# Designing a minibinder against acylphosphatase

The target is acylphosphatase from Pseudomonadota.

Target sequence: MEPRKTMRVIVEGRVQGVWFRGWTVEAANAHGLDGWVRNLSDGRVEAVFSGPAERVDRMVQACRAGPPAADVKRVSAEPWAEHPGHGFHQRPTV

Starting binder sequence: GDDFDDDLFDENFMDEDLDEVSLPRLEREFRRYQRRLRRGRDPRYNRGFLEVLRRFIAAKRRRLAQ

Structure prediction before any mutation:
Amino acid sequence: MEPRKTMRVIVEGRVQGVWFRGWTVEAANAHGLDGWVRNLSDGRVEAVFSGPAERVDRMVQACRAGPPAADVKRVSAEPWAEHPGHGFHQRPTV
Amino acid sequence: GDDFDDDLFDENFMDEDLDEVSLPRLEREFRRYQRRLRRGRDPRYNRGFLEVLRRFIAAKRRRLAQ
């Protein structure tokens, strides 16, 4: 059994209005990850990625680049205890 | 006109579900971002937007040709 983990990720920079959430759904699905992504009202993007630990790590690294128009300045990741359920989807802005 | 629309329309089109956007609308927005790029506006963003939209336009054209 591959080790699994769930991580909460915050992305800072010029990351809204640049197809970040759409890109995240595609990338997370390509890595076979569960979770979600949403915009925060303060301009950041928040995501939860859950699945095989190596694939979660690859996804977090991918967020440092993001979609072509993004200008990512910081990616923060921390362990997340809440299981996000099955599938990967967008959530409403908070 | 077109210049006025390019400057004023700064809604989050790129945050829409682009798979659900019609081919004519994708092509229209592509031309809008091309004009912005030619005018030297936000070149990093407009080049990035064009890269994404080109992909979705190509995918929709392939489906229509099937």
């Amino acid at each position: 059994m591959e080790p699994r983990k769930t991580m909460r990720v915050i992305v800072e920079g010029r990351v809204q209005g640049v197809w970040f959430r759409g890109w995240t759904v595609e990338a997370a699905n390509a890595h076979g990850l569960d979770g979600w992504v949403r915009n925060l009202s303060d301009g950041r993007v928040e995501a939860v990625f859950s699945g095989p630990a190596e694939r979660v790590d690859r996804m977090v690294q991918a967020c440092r680049a993001g979609p072509p128009a993004a200008d990512v300045k910081r990616v923060s990741a921390e362990p997340w205890a809440e299981h996000p359920g099955h599938g990967f989807h967008q959530r409403p802005t908070v | 006109g077109d210049d006025f629309d390019d400057d004023l329309f700064d809604e989050n089109f790129m945050d829409e579900d682009l798979d659900e956007v019609s081919l004519p609308r994708l092509e229209r927005e592509f031309r809008r971002y091309q004009r912005r790029l030619r005018r030297g506006r936000d070149p990093r963003y407009n080049r990035g937007f064009l890269e994404v939209l080109r992909r979705f336009i190509a995918a929709k054209r392939r489906r229509l040709a099937q």

All structures and outcomes here are predictions, and none comes from a binding measurement.

## 1. E16S

Q: The binder's loop residue Glu16 only grazes target Trp19. How does E16S compare with the parent sequence, the best design so far?

A: The calculation disfavors it. Ser16 makes no steady contact, and binder Arg44 loses its hydrogen bond to the backbone of target Ala70. The contacts do not explain this distant effect.

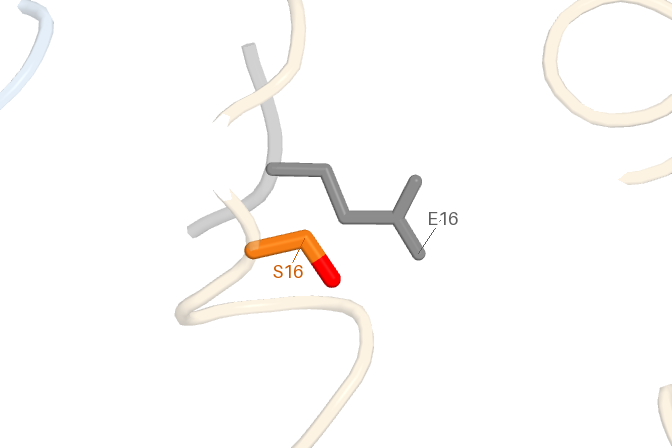
E16S, with the old side chain gray and the new one orange; target residues, blue in these close-ups, are too distant to appear. In every panel, a dashed line is a polar contact in that particular model; the text goes by what most predictions agree on, which may be fewer bonds.

## 2. Y45M

Q: Tyr45, in the binder's third helix, hydrogen-bonds to target Arg14 and rests against Arg14 and Val18. What does Y45M do?

A: It is predicted to be very harmful, leaving no reliable binding pose. Methionine is flexible and largely nonpolar, so it probably makes a poor partner for arginine.

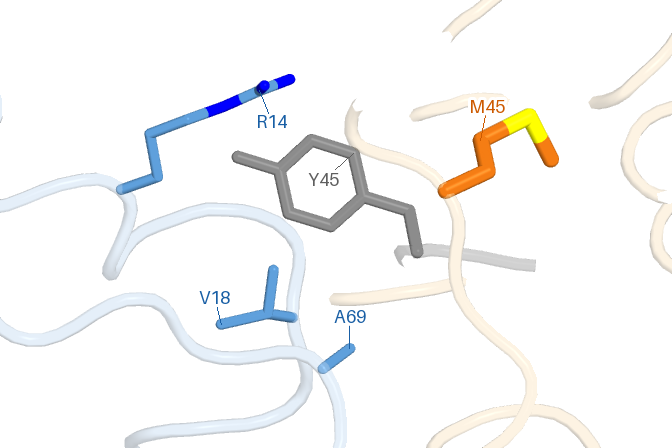
Y45M overlaid on the parent's pose, with target Arg14, Val18 and Ala69.

## 3. L18V, R44H, E51F

Q: Binder Leu18, in the loop, touches target Trp19. In helix 3, Arg44 contacts target Asp71 and hydrogen-bonds to the Ala70 backbone, while Glu51 meets target Pro68. How do L18V, R44H and E51F fare together?

A: The calculation strongly disfavors this variant and cannot place it confidently. Valine and histidine shorten the reach and phenylalanine adds bulk, but no single mutation can be blamed.

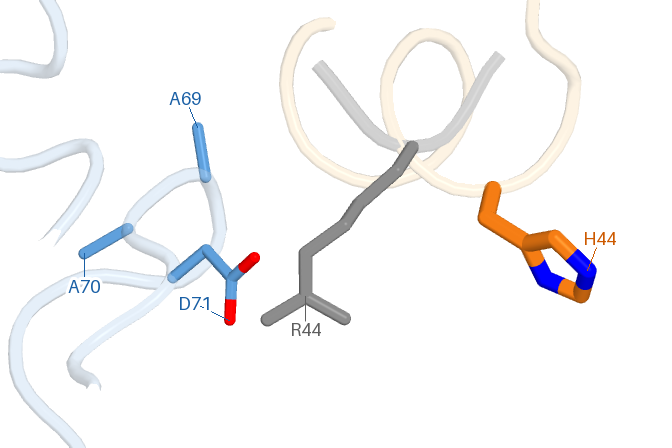
R44H overlaid on the parent's pose, with target Ala69, Ala70 and Asp71.

## 4. N12A, Y45L, R55Y

Q: The binder's loop residue Asn12 has no steady partner, Tyr45 meets target Arg14 and Val18, and Arg55 in helix 3 forms a salt bridge with target Glu26. What follows from N12A, Y45L and R55Y?

A: The set is predicted to be very harmful, and the pose becomes uncertain. Giving up two polar interactions at once is a plausible cause.

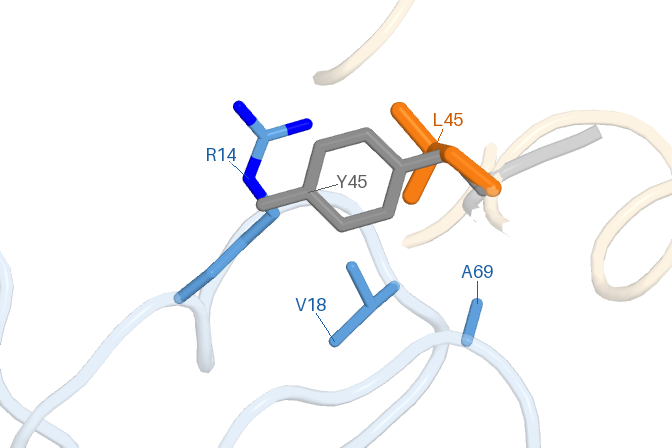
Y45L beside target Arg14, Val18 and Ala69.

## 5. L18I

Q: Binder Leu18 lies against target Trp19. Does L18I, a swap between isomers, matter?

A: Yes, the calculation strongly disfavors it. No dependable pose emerges. Isoleucine is similarly hydrophobic but branches nearer the backbone, which may spoil the fit against the indole ring or reshape the loop.

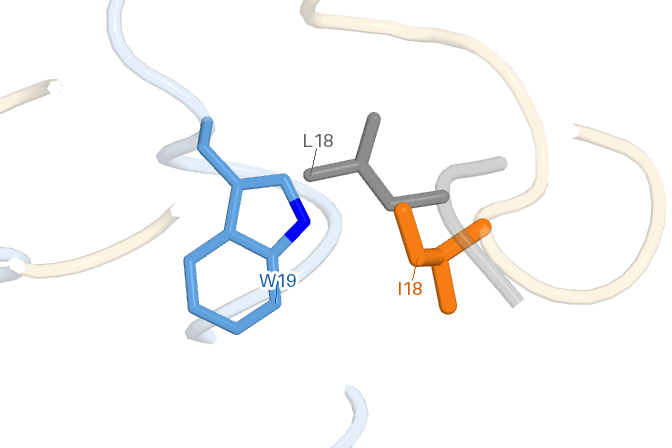
L18I overlaid on the parent's pose, with target Trp19.

## 6. R55L

Q: Binder Arg55 pairs with Glu26 on a target helix. What is the effect of R55L alone?

A: The prediction is of great harm, with no trustworthy placement. Leucine suits helices but cannot form a salt bridge, suggesting that this charge pair helps anchor the binder.

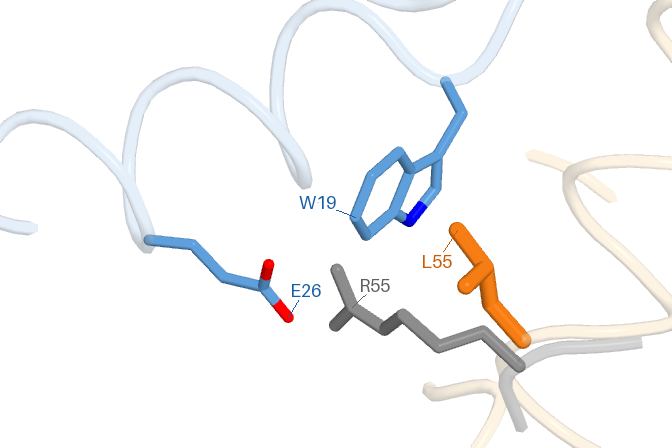
R55L overlaid on the parent's pose, with target Trp19 and Glu26.

## 7. F56H

Q: Phe56, in the binder's third helix, sits against target Trp19. How does F56H fare?

A: This variant is heavily disfavored by the calculation, and its docking is unresolved. Histidine's smaller, more polar ring probably covers tryptophan less well.

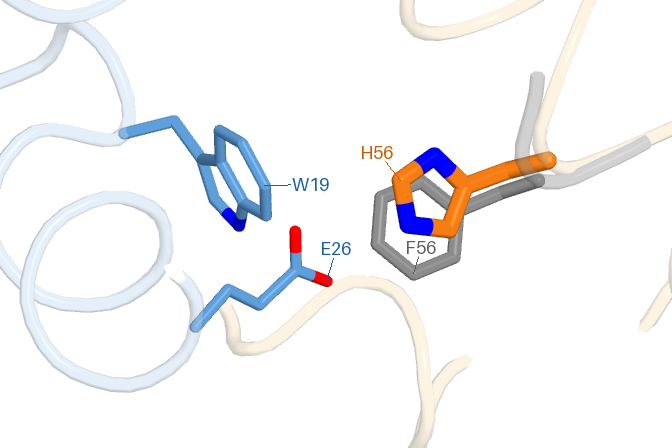
F56H overlaid on the parent's pose, with target Trp19 and Glu26.

## 8. F49W

Q: Binder Phe49, also in helix 3, touches target Val18 and Ala69. What does F49W do?

A: The calculation favors it, and it becomes the parent sequence. Trp49 keeps both contacts, adds target Gly17 and Trp19, and hydrogen-bonds to the Gly17 backbone. A broader ring with an NH donor seems to suit this loop.

Nearby, binder Asp42 gains a salt bridge with target Arg14, binder Met14 shifts from target Val18 to Gly17, and binder Asp15 loses its hydrogen bond to Gly17.

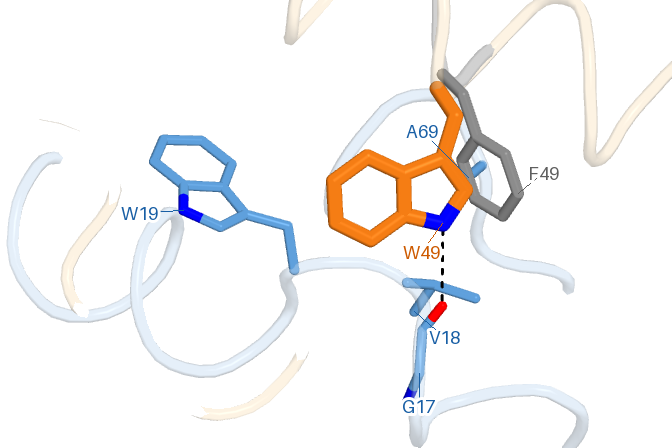
F49W beside target Gly17, Val18, Trp19 and Ala69.

## 9. E51D

Q: Binder Glu51 leans on target Pro68. What happens with E51D, which is one methylene shorter?

A: It is predicted to be very harmful, and no convincing pose remains. The charge is unchanged, so shorter reach toward the proline or aspartate's weaker helix preference may be responsible.

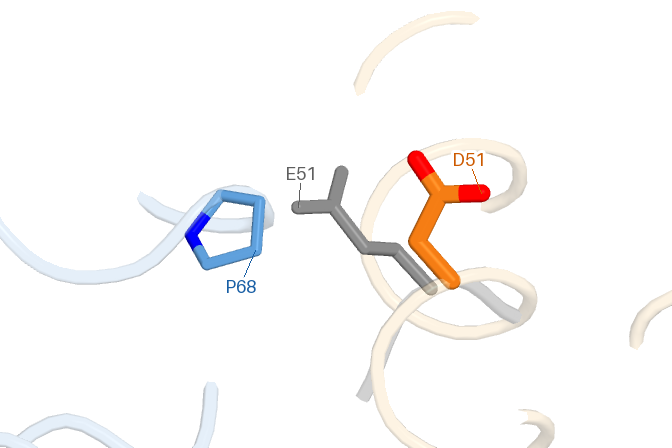
E51D overlaid on the parent's pose, with target Pro68.

## 10. M14Y, D42P, R44K

Q: Binder Met14 now touches target Gly17, while binder Asp42, in a loop, and Arg44 form salt bridges with target Arg14 and Asp71, respectively. How do M14Y, D42P and R44K fare?

A: The calculation strongly disfavors the trio, leaving the binder's position uncertain. Proline removes a charge and constrains the backbone, tyrosine adds bulk, and lysine offers fewer hydrogen bonds than arginine. Any of these could contribute.

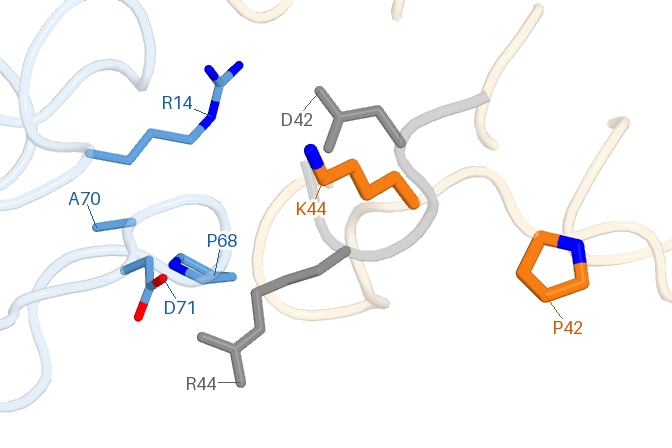
R44K and D42P with target Arg14, Pro68, Ala70 and Asp71.

## 11. G48D

Q: Gly48, in the binder's third helix, just brushes target Pro68 and Ala69. What does G48D bring?

A: The mutation is predicted to be very harmful, with no reliable pose. Aspartate probably forces both volume and charge against a close, nonpolar surface.

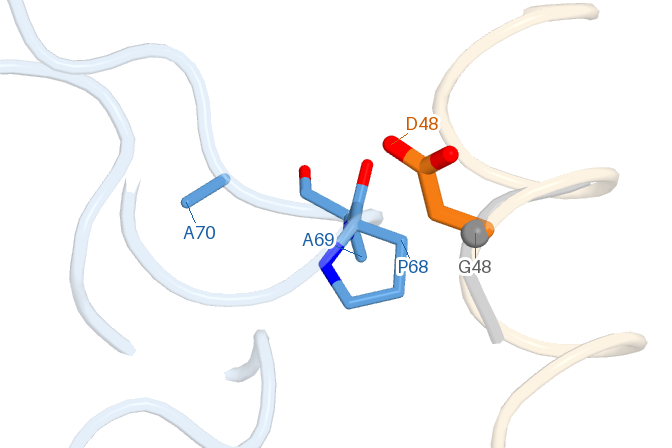
G48D overlaid on the parent's pose, with target Pro68, Ala69 and Ala70.

## 12. G48K

Q: At the same binder glycine, facing target Pro68 and Ala69, how does G48K do?

A: It too is strongly disfavored by the calculation and cannot be docked confidently. With both charges faring badly, crowding is a likelier explanation than the sign of the charge.

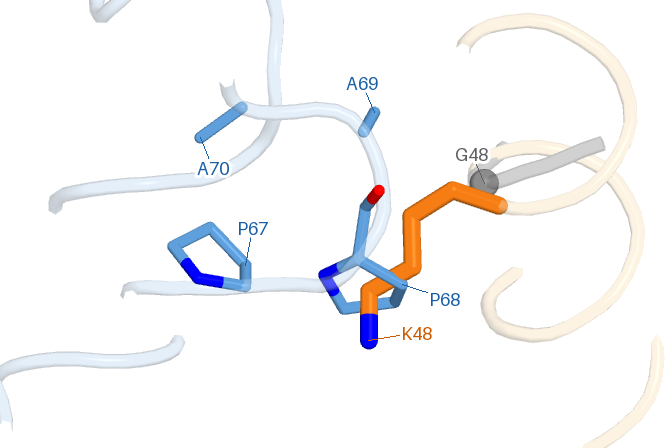
G48K overlaid on the parent's pose, with target Pro67, Pro68, Ala69 and Ala70.

## 13. V52F

Q: Binder Val52, in helix 3, contacts both Trp19 and Pro68 of the target. What comes of V52F?

A: Severe harm is predicted, and the pose is no longer well defined. Valine probably fits a space between the two target rings that is too small for phenylalanine.

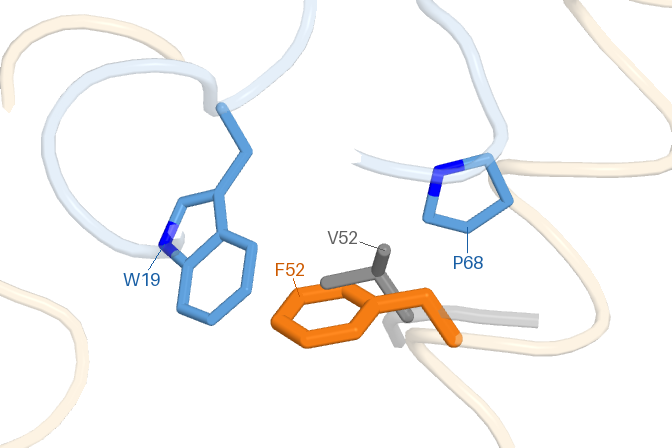
V52F overlaid on the parent's pose, with target Trp19 and Pro68.

## 14. G48A

Q: Binder Gly48 makes only glancing contact with target Pro68 and Ala69. What does adding one methyl group with G48A do?

A: The calculation strongly disfavors it. Ala48 does settle against both residues, but binder Trp49 loses target Ala69 and binder Glu51 loses target Pro68. Even a methyl seems to prop the helix away, so one new contact can cost others.

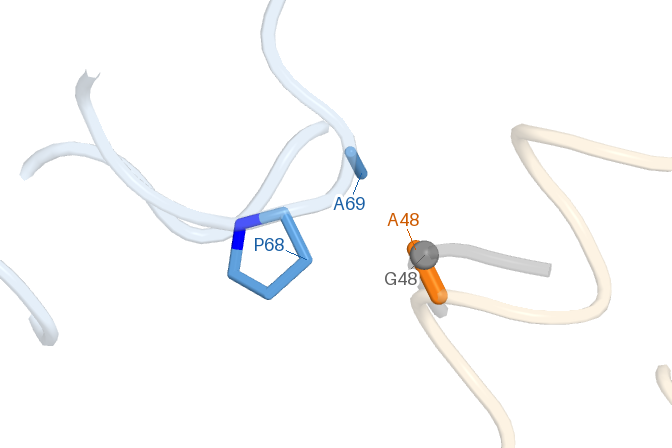
G48A beside target Pro68 and Ala69.

## 15. Y45E, W49H, E51K

Q: Binder Tyr45 now touches target Arg14 and Val18 and hydrogen-bonds to the Gly17 backbone. Binder Trp49 bonds to that backbone too and covers target Gly17, Val18, Trp19 and Ala69, while binder Glu51 meets target Pro68. How do Y45E, W49H and E51K fare?

A: Together they are predicted to be helpful, and this variant becomes the parent sequence. Glu45 lies against target Arg14 and forms a salt bridge with it, a pairing that binder Asp42 loses. His49 keeps only target Val18 and Ala69, and Lys51 still touches Pro68.

In the binder's loop, Met14 returns from target Gly17 to Val18, and Asp15 regains its contact and hydrogen bond with Gly17. The new charge pair and a better-seated loop may explain the gain, but no mutation earns the credit alone.

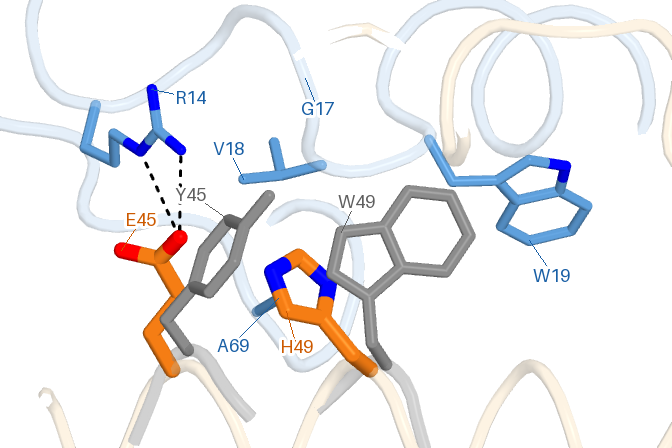
W49H and Y45E with target Arg14, Gly17, Val18, Trp19 and Ala69.

## 16. R44E

Q: Binder Arg44 now hydrogen-bonds to the backbone of target Pro68, Ala69 and Ala70. What does R44E do?

A: This charge reversal is disfavored by the calculation. Glu44 only skims target Pro68. Its carboxylate cannot donate hydrogen bonds to backbone carbonyls and may be repelled by target Asp71.

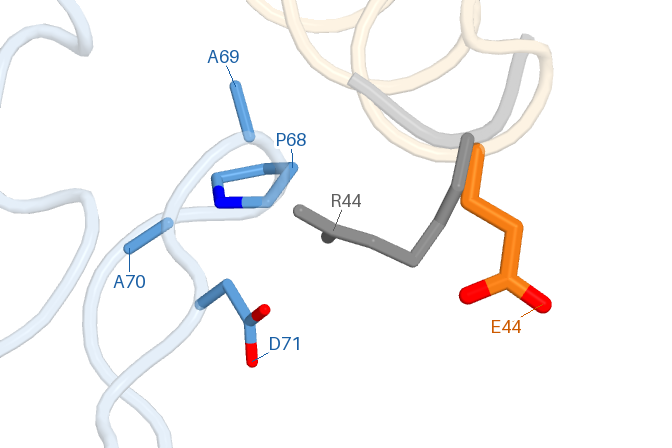
R44E beside target Pro68, Ala69, Ala70 and Asp71.

## 17. E11Q, E45K, K51M

Q: The binder's loop residue Glu11 grazes target Gly17, Glu45 pairs with target Arg14, and Lys51 touches target Pro68. What follows from E11Q, E45K and K51M?

A: The combination is predicted to be very harmful and yields no credible pose. Lys45 would put a positive charge opposite target Arg14, a likely problem, although that mutation is not tested alone.

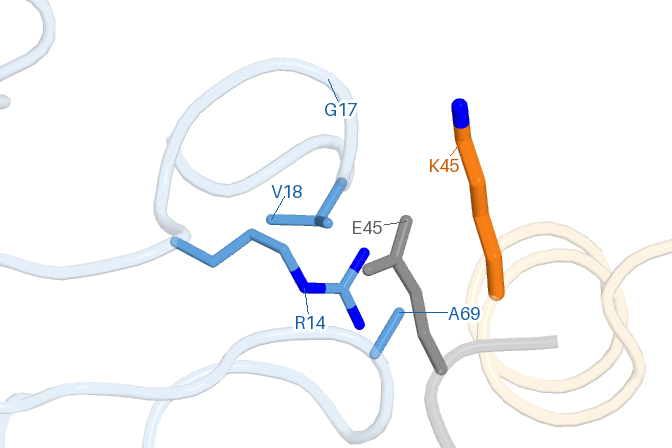
E45K with target Arg14, Gly17, Val18 and Ala69.

## 18. M14Q, L18A, E45D

Q: Binder Met14 and Leu18 rest on target Val18 and Trp19, respectively, and binder Glu45 pairs with target Arg14. How do M14Q, L18A and E45D do?

A: The calculation strongly disfavors them, and the docking is uncertain. The loop gives up hydrophobic surface while the acid at position 45 shortens, and either could matter.

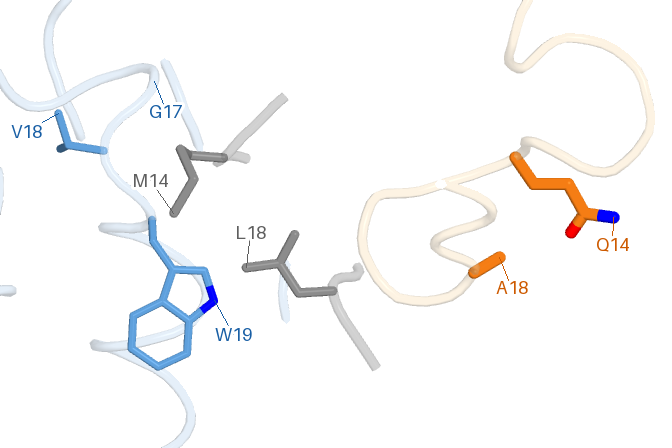
M14Q and L18A overlaid on the parent's pose, with target Gly17, Val18 and Trp19.

## 19. D15N, K51R, F56L

Q: Binder Asp15 hydrogen-bonds to the target backbone at Gly17, Val18 and Trp19, and to target Asn39. It also holds target Arg21 through a salt bridge and a hydrogen bond from its own backbone. Binder Lys51 and Phe56 touch target Pro68 and Trp19, respectively. What do D15N, K51R and F56L do?

A: Though conservative, they are predicted to be very harmful together, with no secure pose. Neutralizing Asp15 may weaken its polar network, but the other two mutations could share the blame.

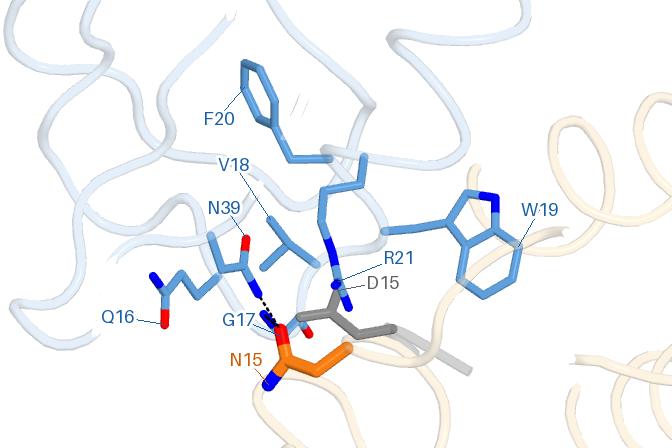
D15N with target Gly17, Val18, Trp19, Arg21 and Asn39.

## What the target wants

The best design is variant 15, which differs from the start by Y45E, F49H and E51K. The calculation strongly favors it over the starting binder and models its interface confidently.

Final binder sequence: GDDFDDDLFDENFMDEDLDEVSLPRLEREFRRYQRRLRRGRDPRENRGHLKVLRRFIAAKRRRLAQ

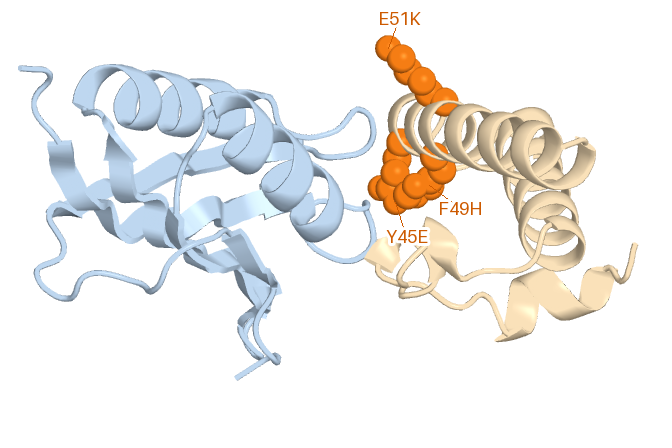
The final complex, with the target pale blue, the binder pale orange and the side chains changed from the start as orange spheres.

The predictions favor a closely fitted hydrophobic center: binder Leu18, Val52 and Phe56 against target Trp19, and binder Met14 against target Val18. At binder position 49, tryptophan improves on phenylalanine, and histidine serves in combination with Glu45 and Lys51. Target Pro68 appears to need a long side chain at binder position 51, with either charge possible, and glycine at 48.

Around this center, the predictions favor complementary polar groups. Binder Asp15 meets the target's Gly17–Trp19 backbone and Arg21, binder Glu45 pairs with target Arg14, and binder Arg55 pairs with target Glu26. Binder Arg44 donates hydrogen bonds to the target's Pro68–Ala70 backbone. The support for Met14, Asp15 and Glu45 comes only from modelled contacts and combined mutations.

In the binder, the predictions argue against a side chain at 48, extra bulk at 52, an acid at 44, and swapping the polar groups at 45 or 55 for hydrophobic ones. They also disfavor the seemingly mild E16S, L18I, E51D and F56H, so chemical similarity or sparse contact is no guarantee that a mutation is harmless.